# Editing a minibinder against ferredoxin

The target is ferredoxin from Actinomycetes.

Target sequence: MRIRLDRTMCDGFGICAKHAPAYFSLDDWGYAALVGNGEVPEPDQPAVTRALLDCPAHAIVEMAGGTTELSPDTDTHEPEWGIVR

Starting minibinder: PPSARTLARRIAALLRRNGLSRERARRIGRYMRDLVREIERAGGRASPRDVERAYIRLDGISNFVARLRDPDAERAAREYRRAVERKIRAAQ

Predicted complex (target, then binder):
């Protein structure tokens, strides 16, 4: 799961940081910023999904799945797990 | 006492008085009315997780309105929160 945050859409409710504090920080005005690079490992995906769903401005967007995005992993060794071919 | 939906509409009007665009105020008012509808649809079957989720959204609404520093909006938001909290208790 990969996400991005459009700060221009954020209304400053702070809901995302309550759902997923490891992935969203709040500035002094209550506006969100993404912590890290937007990659969400499977154990954290439920909480981040709640942040997306409950955002009043829908400022958090799920990117297309990680399979296409990051060809770097596939061109390093391709190993393999073959499903990434 | 006014319904939670009536209070959501009143708050949307107060947002416009505080300089929010018509589109933003309408979106936030709808968010607040949708929260009421979601709780009502639970019909006494709200899980503990559903309740926690509802309180997180109430906290976000209260925090947002408090930053406007408008006493009328803050009072309407407290009334809205109380009305929604009554519905949450009924949905448990």
């Amino acid at each position: 799961m990969r996400i991005r945050l459009d700060r221009t859409m954020c209304d400053g409710f702070g809901i995302c940081a309550k759902h997923a504090p490891a992935y969203f920080s709040l500035d002094d005005w209550g506006y969100a910023a993404l912590v890290g690079n937007g990659e969400v490992p499977e154990p954290d995906q439920p909480a981040v999904t709640r942040a997306l769903l409950d955002c009043p401005a829908h400022a958090i967007v799920e990117m297309a799945g990680g399979t296409t995005e990051l060809s770097p992993d596939t061109d390093t060794h391709e190993p393999e797990w073959g499903i990434v071919r | 006492p006014p319904s939670a939906r009536t209070l959501a509409r009143r708050i949307a009007a107060l947002l416009r008085r505080n300089g929010l665009s018509r589109e933003r105020a309408r979106r936030i008012g709808r968010y607040m009315r949708d929260l009421v509808r979601e709780i009502e649809r639970a019909g006494g079957r709200a899980s503990p997780r559903d309740v926690e989720r509802a309180y997180i959204r109430l906290d976000g609404i209260s925090n947002f309105v408090a930053r406007l520093r408008d006493p009328d909006a803050e009072r309407a938001a407290r009334e809205y929160r109380r009305a929604v909290e009554r519905k949450i208790r009924a949905a448990q």

All structures here are computer models, and every effect on binding is predicted from them rather than measured.

## Trial 1: A42R

A42R, in the binder's second helix, is predicted to improve binding. Neither alanine nor arginine holds a steady contact with the target. Elsewhere, binder R67 gains a hydrogen bond to the backbone of target D11, while binder Y31 stops packing against target F13. These distant changes offer no clear explanation for the gain. The variant becomes the current lead.

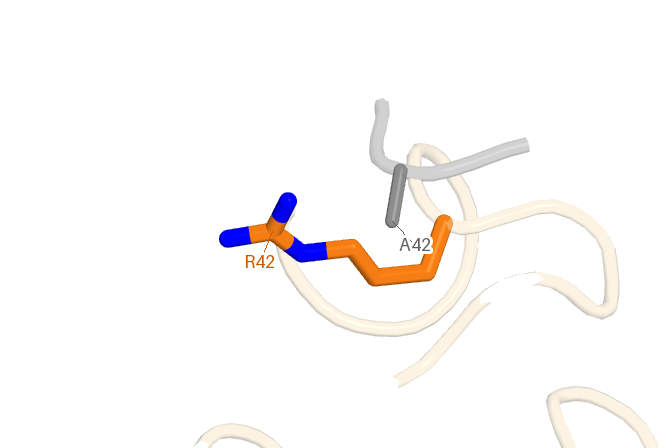
A42R, with no target residue near enough to draw; close-ups show the old side chain in gray, the new one in orange and target residues in blue. The close-ups each come from a single predicted structure, whose polar contacts are dashed; only those that persist from model to model count as bonds in the text.

## Trial 2: I56N

Predicted binding is greatly impaired by I56N, in the third helix. The isoleucine packs against target I15, K18 and H19, and with asparagine the binder has no reliable placement on the target. The likely reason is that a polar amide is a poor substitute for a branched hydrocarbon beside target I15 and the carbon stem of K18. The current lead stays.

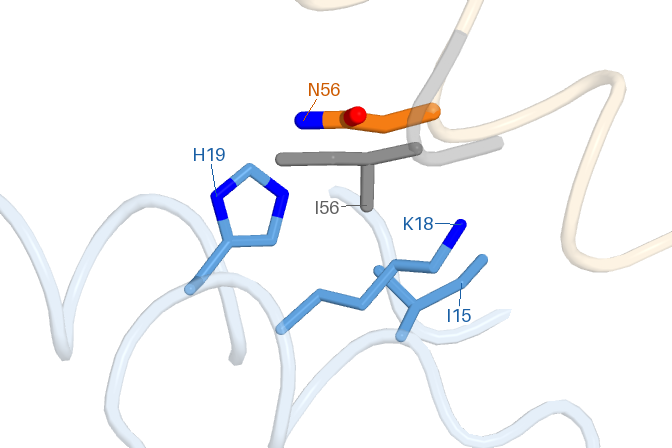
I56N beside target I15, K18 and H19.

## Trial 3: Y31H

Y31H, in the second helix, is predicted to impair binding severely. The binder's tyrosine rests on target I15, D54 and P56 and hydrogen-bonds to the D54 backbone. The histidine variant yields no trustworthy complex. Its smaller, more polar ring probably covers the nonpolar surface of target I15 and P56 less well. The edit is dropped.

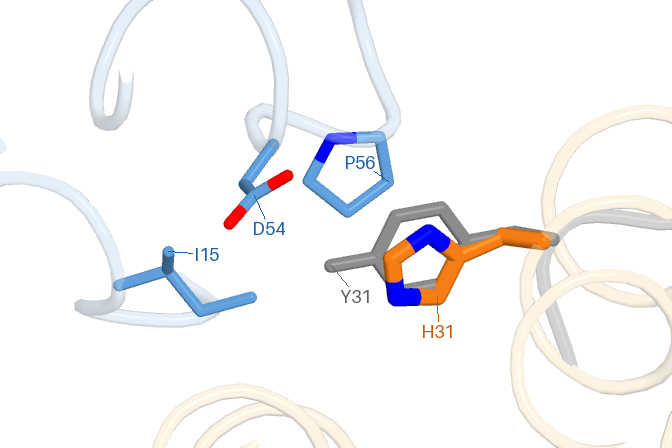
Y31H near target I15, D54 and P56, with the variant laid onto the earlier design's pose.

## Trial 4: R57L

With R57L, in the third helix, the prediction is greatly impaired binding. The arginine packs against target I15 and D54 and forms a salt bridge with D54, whereas the leucine variant cannot be placed with confidence. Leucine offers hydrocarbon surface but no charge, so the current lead, with its particular set of neighboring side chains, may depend on that salt bridge. Arginine stays.

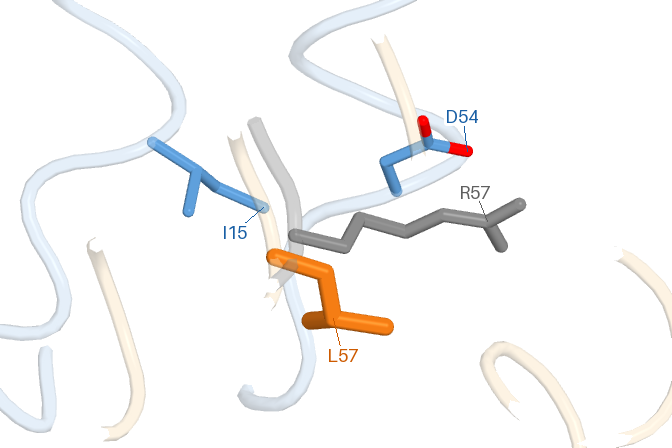
R57L beside target I15 and D54.

## Trial 5: R57V and I61A

Together, R57V and I61A are predicted to impair binding heavily. Both shorten side chains on the third helix. Valine cannot reproduce the salt bridge from binder R57 to target D54, and alanine has little of the bulk that binder I61 sets against target F13. No dependable binding arrangement emerges, and the loss cannot be divided between the edits. Neither is kept.

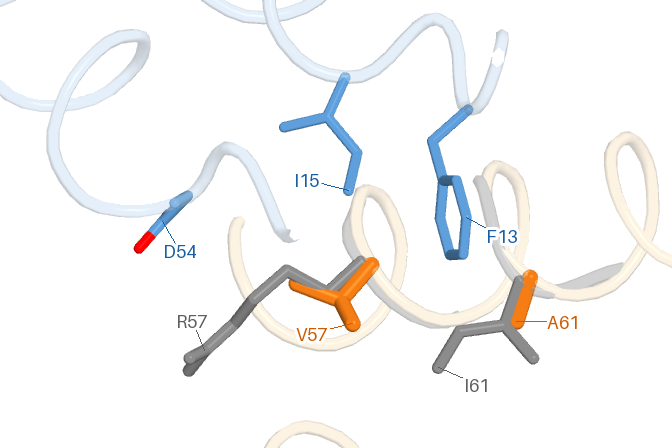
R57V and I61A near target F13, I15 and D54, with the variant superimposed on the earlier design's pose.

## Trial 6: I28F and R67K

The pairing of I28F and R67K is predicted to impair binding sharply. In the current lead, binder I28 on the second helix packs against target F13. Binder R67 on the third helix touches target G12 and hydrogen-bonds to the backbones of D11, G12 and W29.

The variant's position on the target is uncertain. Phenylalanine may crowd target F13, and lysine has fewer hydrogen-bond donors than arginine, but this trial cannot separate the two effects. Both edits are discarded.

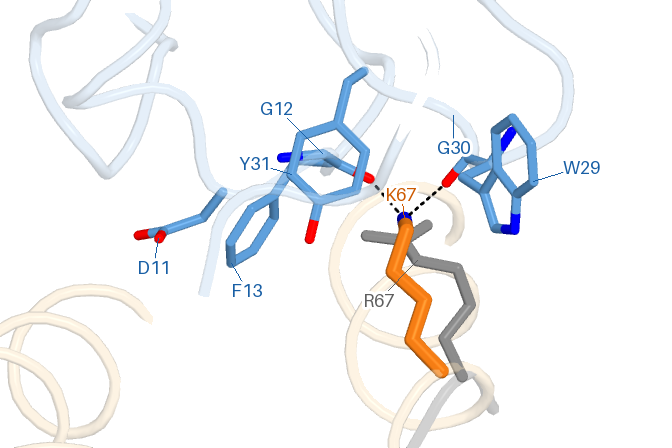
R67K among target D11, G12, F13, W29, G30 and Y31.

## Trial 7: R53L

R53L, in the third helix, greatly impairs predicted binding. The arginine forms a salt bridge with target D54, and the model finds no convincing fit once leucine replaces it. Leucine may give up that polar interaction while being too short to find useful packing in exchange. The current lead is unchanged.

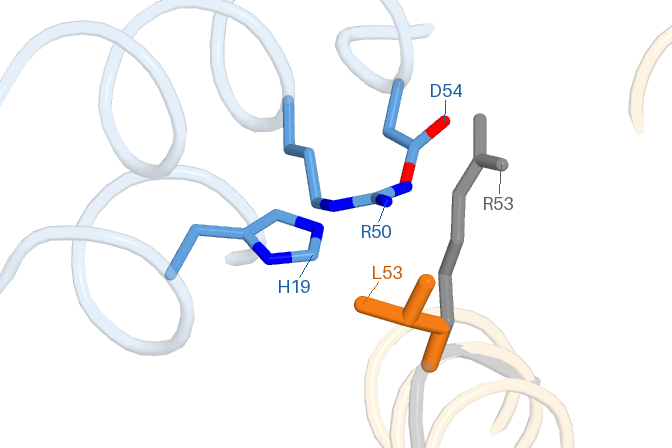
R53L near target H19, R50 and D54, with the variant laid onto the earlier design's pose.

## Trial 8: R53Y and F64R

R53Y with F64R is predicted to leave binding about the same. At binder position 53, the salt bridge to target D54 gives way to tyrosine packing against target H19 and R50. Further along the third helix, binder F64 lies against target D11 and F13, while its arginine replacement lies against G12 and F13 and hydrogen-bonds to the D11 backbone.

The binder also shifts. Its R49 escapes the like charge of target R50, but its R57 loses the salt bridge to target D54 and its R67 loses the bond to target D11. Gains and losses plausibly cancel, and the pair is not adopted.

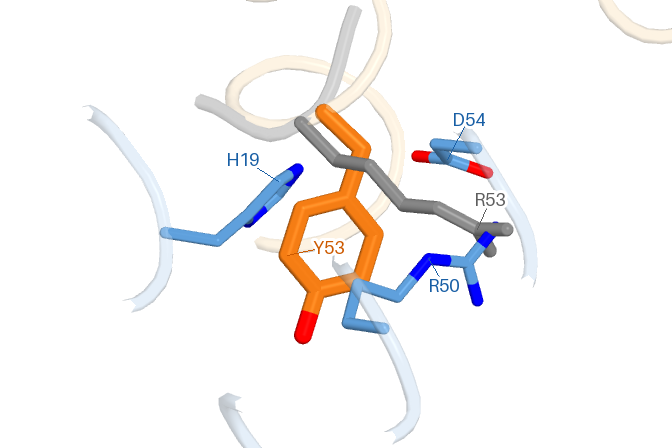
R53Y beside target H19, R50 and D54.

## Trial 9: Y31F and R67K

Predicted binding improves with Y31F and R67K. Binder F31 keeps the packing against target I15 and P56 but, lacking a hydroxyl, loses the hydrogen bond and contact with D54. Binder K67 keeps the hydrogen bond to the target W29 backbone, gives up those to D11 and G12, and packs against G12 and the target's own Y31. Elsewhere, binder R27 gains contact with target P56, and binder R57 loses its salt bridge.

A nonpolar ring thus seems sufficient at binder position 31, though neither edit can take the credit alone. Lysine's tolerance here also casts suspicion on I28F in trial 6. This variant is now the current lead.

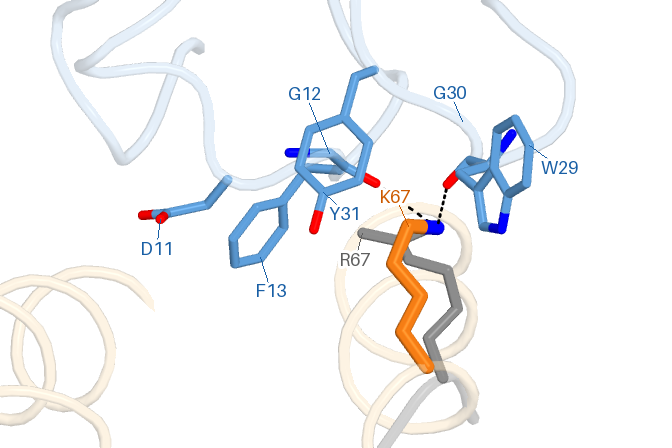
R67K with target D11, G12, F13, W29, G30 and Y31.

## Trial 10: G43R and R57L

G43R and R57L together are predicted to improve binding. Binder position 43 lies in a loop and has no lasting target contact with either side chain. Binder L57 packs against target I15 and D54, as the arginine does. Some packing disappears elsewhere: binder R27 with target P56, binder R53 with target D54, and binder I61 with target F13.

Unlike in trial 4, the arginine being replaced has already lost its salt bridge, so leucine may preserve all that this position still supplies. That would explain why it is tolerated, but the contacts do not account for the gain. Both edits join the current lead.

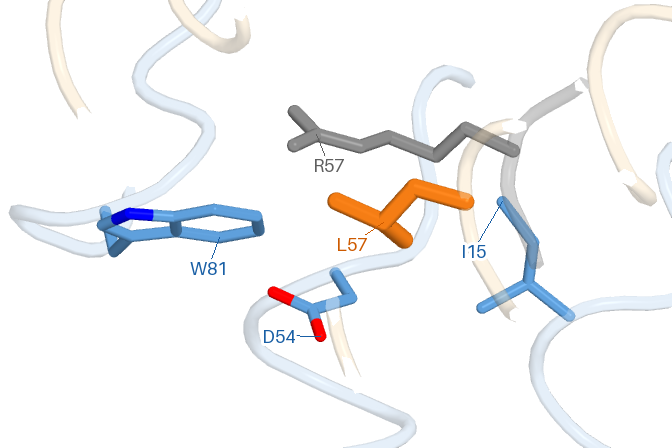
R57L with target I15, D54 and W81.

## Trial 11: F31Y and K67R

Restoring the starting residues with F31Y and K67R is predicted to impair binding greatly. In the current lead, binder F31 covers target I15 and P56, and binder K67 packs against target G12 and Y31 while bonding to the W29 backbone. The reverted design has no well-defined place on the target.

It differs from the trial 4 variant only by G43R, so that loop edit does not by itself make L57 acceptable. Leucine appears to need F31, K67 or both in the binder, and both are retained.

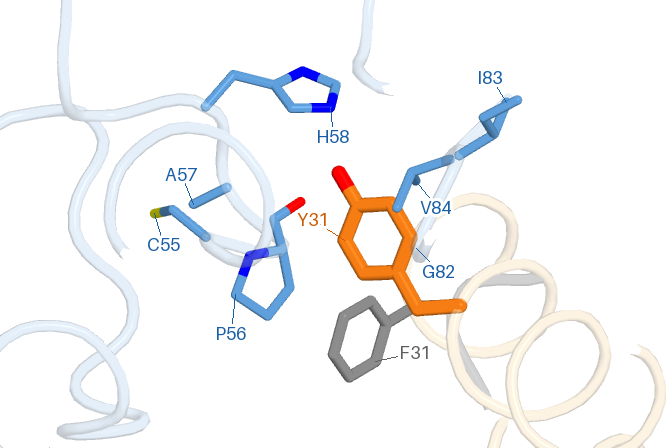
F31Y near target C55, P56, A57 and H58, with the variant superimposed on the earlier design's pose.

## Trial 12: I28V

I28V makes no appreciable difference to predicted binding. Valine is one carbon smaller than isoleucine and still packs against target F13, which suggests that either branched side chain serves here. Binder E38, I39 and D50 pick up contacts with target W81, without evident benefit. The current lead keeps isoleucine.

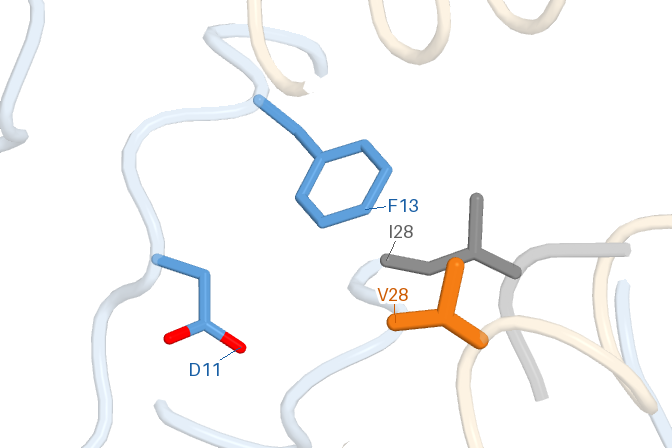
I28V beside target D11 and F13.

## Trial 13: L20M

The loop edit L20M is predicted to improve binding. The leucine makes no consistent contact with the target, while the longer, more flexible methionine just grazes target D11. So faint a contact explains little of the gain. M20 is carried into the current lead.

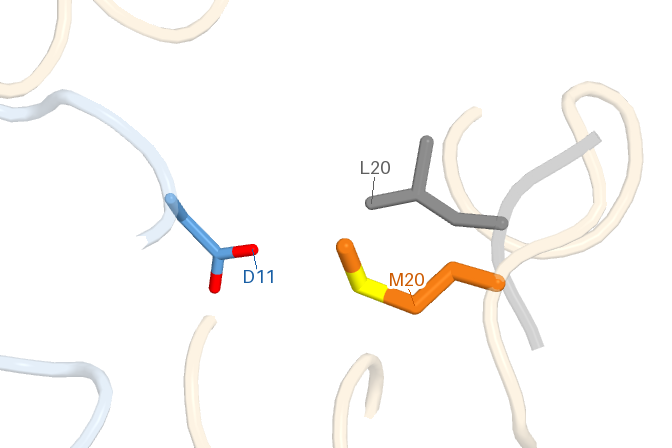
L20M near target D11.

## Trial 14: I61A and F64R

Combining I61A and F64R is predicted to impair binding markedly. Binder position 61 only brushes target F13, before and after. Binder R64 keeps the phenylalanine's packing against target D11 and F13 and adds a hydrogen bond to the D11 backbone. Binder F31 gains packing against target F13 and I15, while binder R24 loses its hydrogen bond to the target M9 backbone.

These changes do not readily explain so large a loss. Removing hydrophobic bulk from both positions may leave target F13 less well covered, but F64R also appears in the neutral trial 8, and neither edit is tested alone. The pair is set aside.

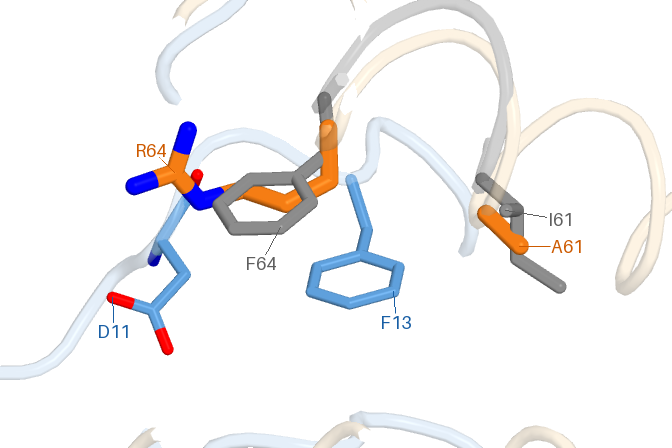
F64R and I61A beside target D11 and F13, with the old binder laid onto the new pose.

## Trial 15: L15A and R41A

L15A in the first helix and R41A in the second bring a predicted improvement in binding. Neither binder position touches the target steadily, before or after. Elsewhere, binder F31 gains packing against target I15, and binder N63 gains a hydrogen bond to the target F13 backbone. The alanines may subtly change how the helices sit, although their separate roles are unknown. The variant takes over as the current lead.

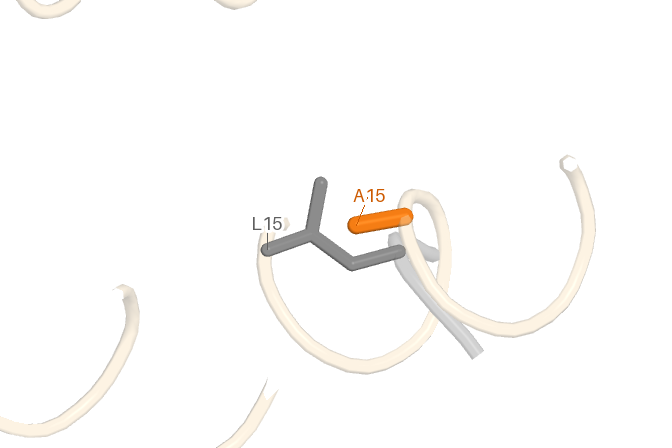
L15A, with no target residue close enough to be drawn.

## Trial 16: R24Y and N63W

R24Y with N63W is predicted to impair binding drastically. Binder R24, on the second helix, forms a salt bridge with target D11, packs against M9 and hydrogen-bonds to the backbones of T8 and M9. Binder N63, on the third helix, bonds to the target F13 backbone.

No reliable complex is found for the variant. Tyrosine cannot supply the charge, and tryptophan may be too bulky for the asparagine's place, so either could be responsible. The current lead stands.

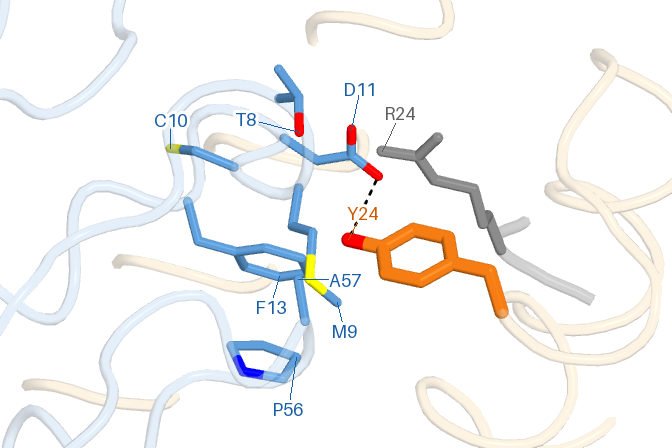
R24Y near target T8, M9, C10, D11 and F13.

## The resulting design

The best design overall is the one from trial 15, carrying L15A, L20M, Y31F, R41A, A42R, G43R, R57L and R67K. Its interface is modelled with confidence, and it is predicted to bind far better than the starting design.

Final sequence: PPSARTLARRIAALARRNGMSRERARRIGRFMRDLVREIEARRGRASPRDVERAYILLDGISNFVAKLRDPDAERAAREYRRAVERKIRAAQ

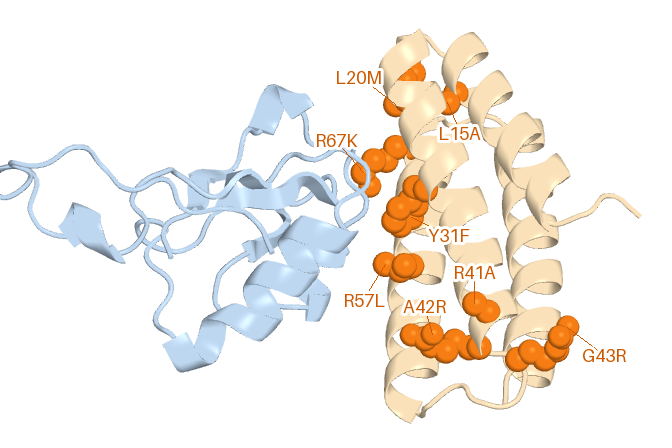
The whole final complex, with the target in pale blue, the binder in pale orange and the side chains that differ from the start as orange spheres.

## What this target wants from a binder

The predictions favor nonpolar cover for target F13, I15 and P56, supplied by the binder's second and third helices. Binder F31, I56 and L57 surround target I15, with F31 also reaching P56. Target F13 is met by binder F64 and a branched residue at position 28, where isoleucine and valine perform alike.

Around this patch, the favored side chains pair with acids or hydrogen-bond to exposed backbone. Binder R24 engages target D11 and the T8 and M9 backbones, and binder R53 pairs with target D54. Binder N63 and K67 reach the backbones of target F13 and W29, respectively. Several gains come from edits with little or no direct contact, and these suggest no clear chemical rule.

The predictions disfavor histidine at binder position 31, asparagine at 56 and leucine at 53. They also disfavor the pairs R24Y with N63W, I28F with R67K, and I61A with either R57V or F64R, without isolating a culprit. Finally, they favor L57 alongside F31 and K67, but strongly disfavor it when the binder keeps Y31 and R67.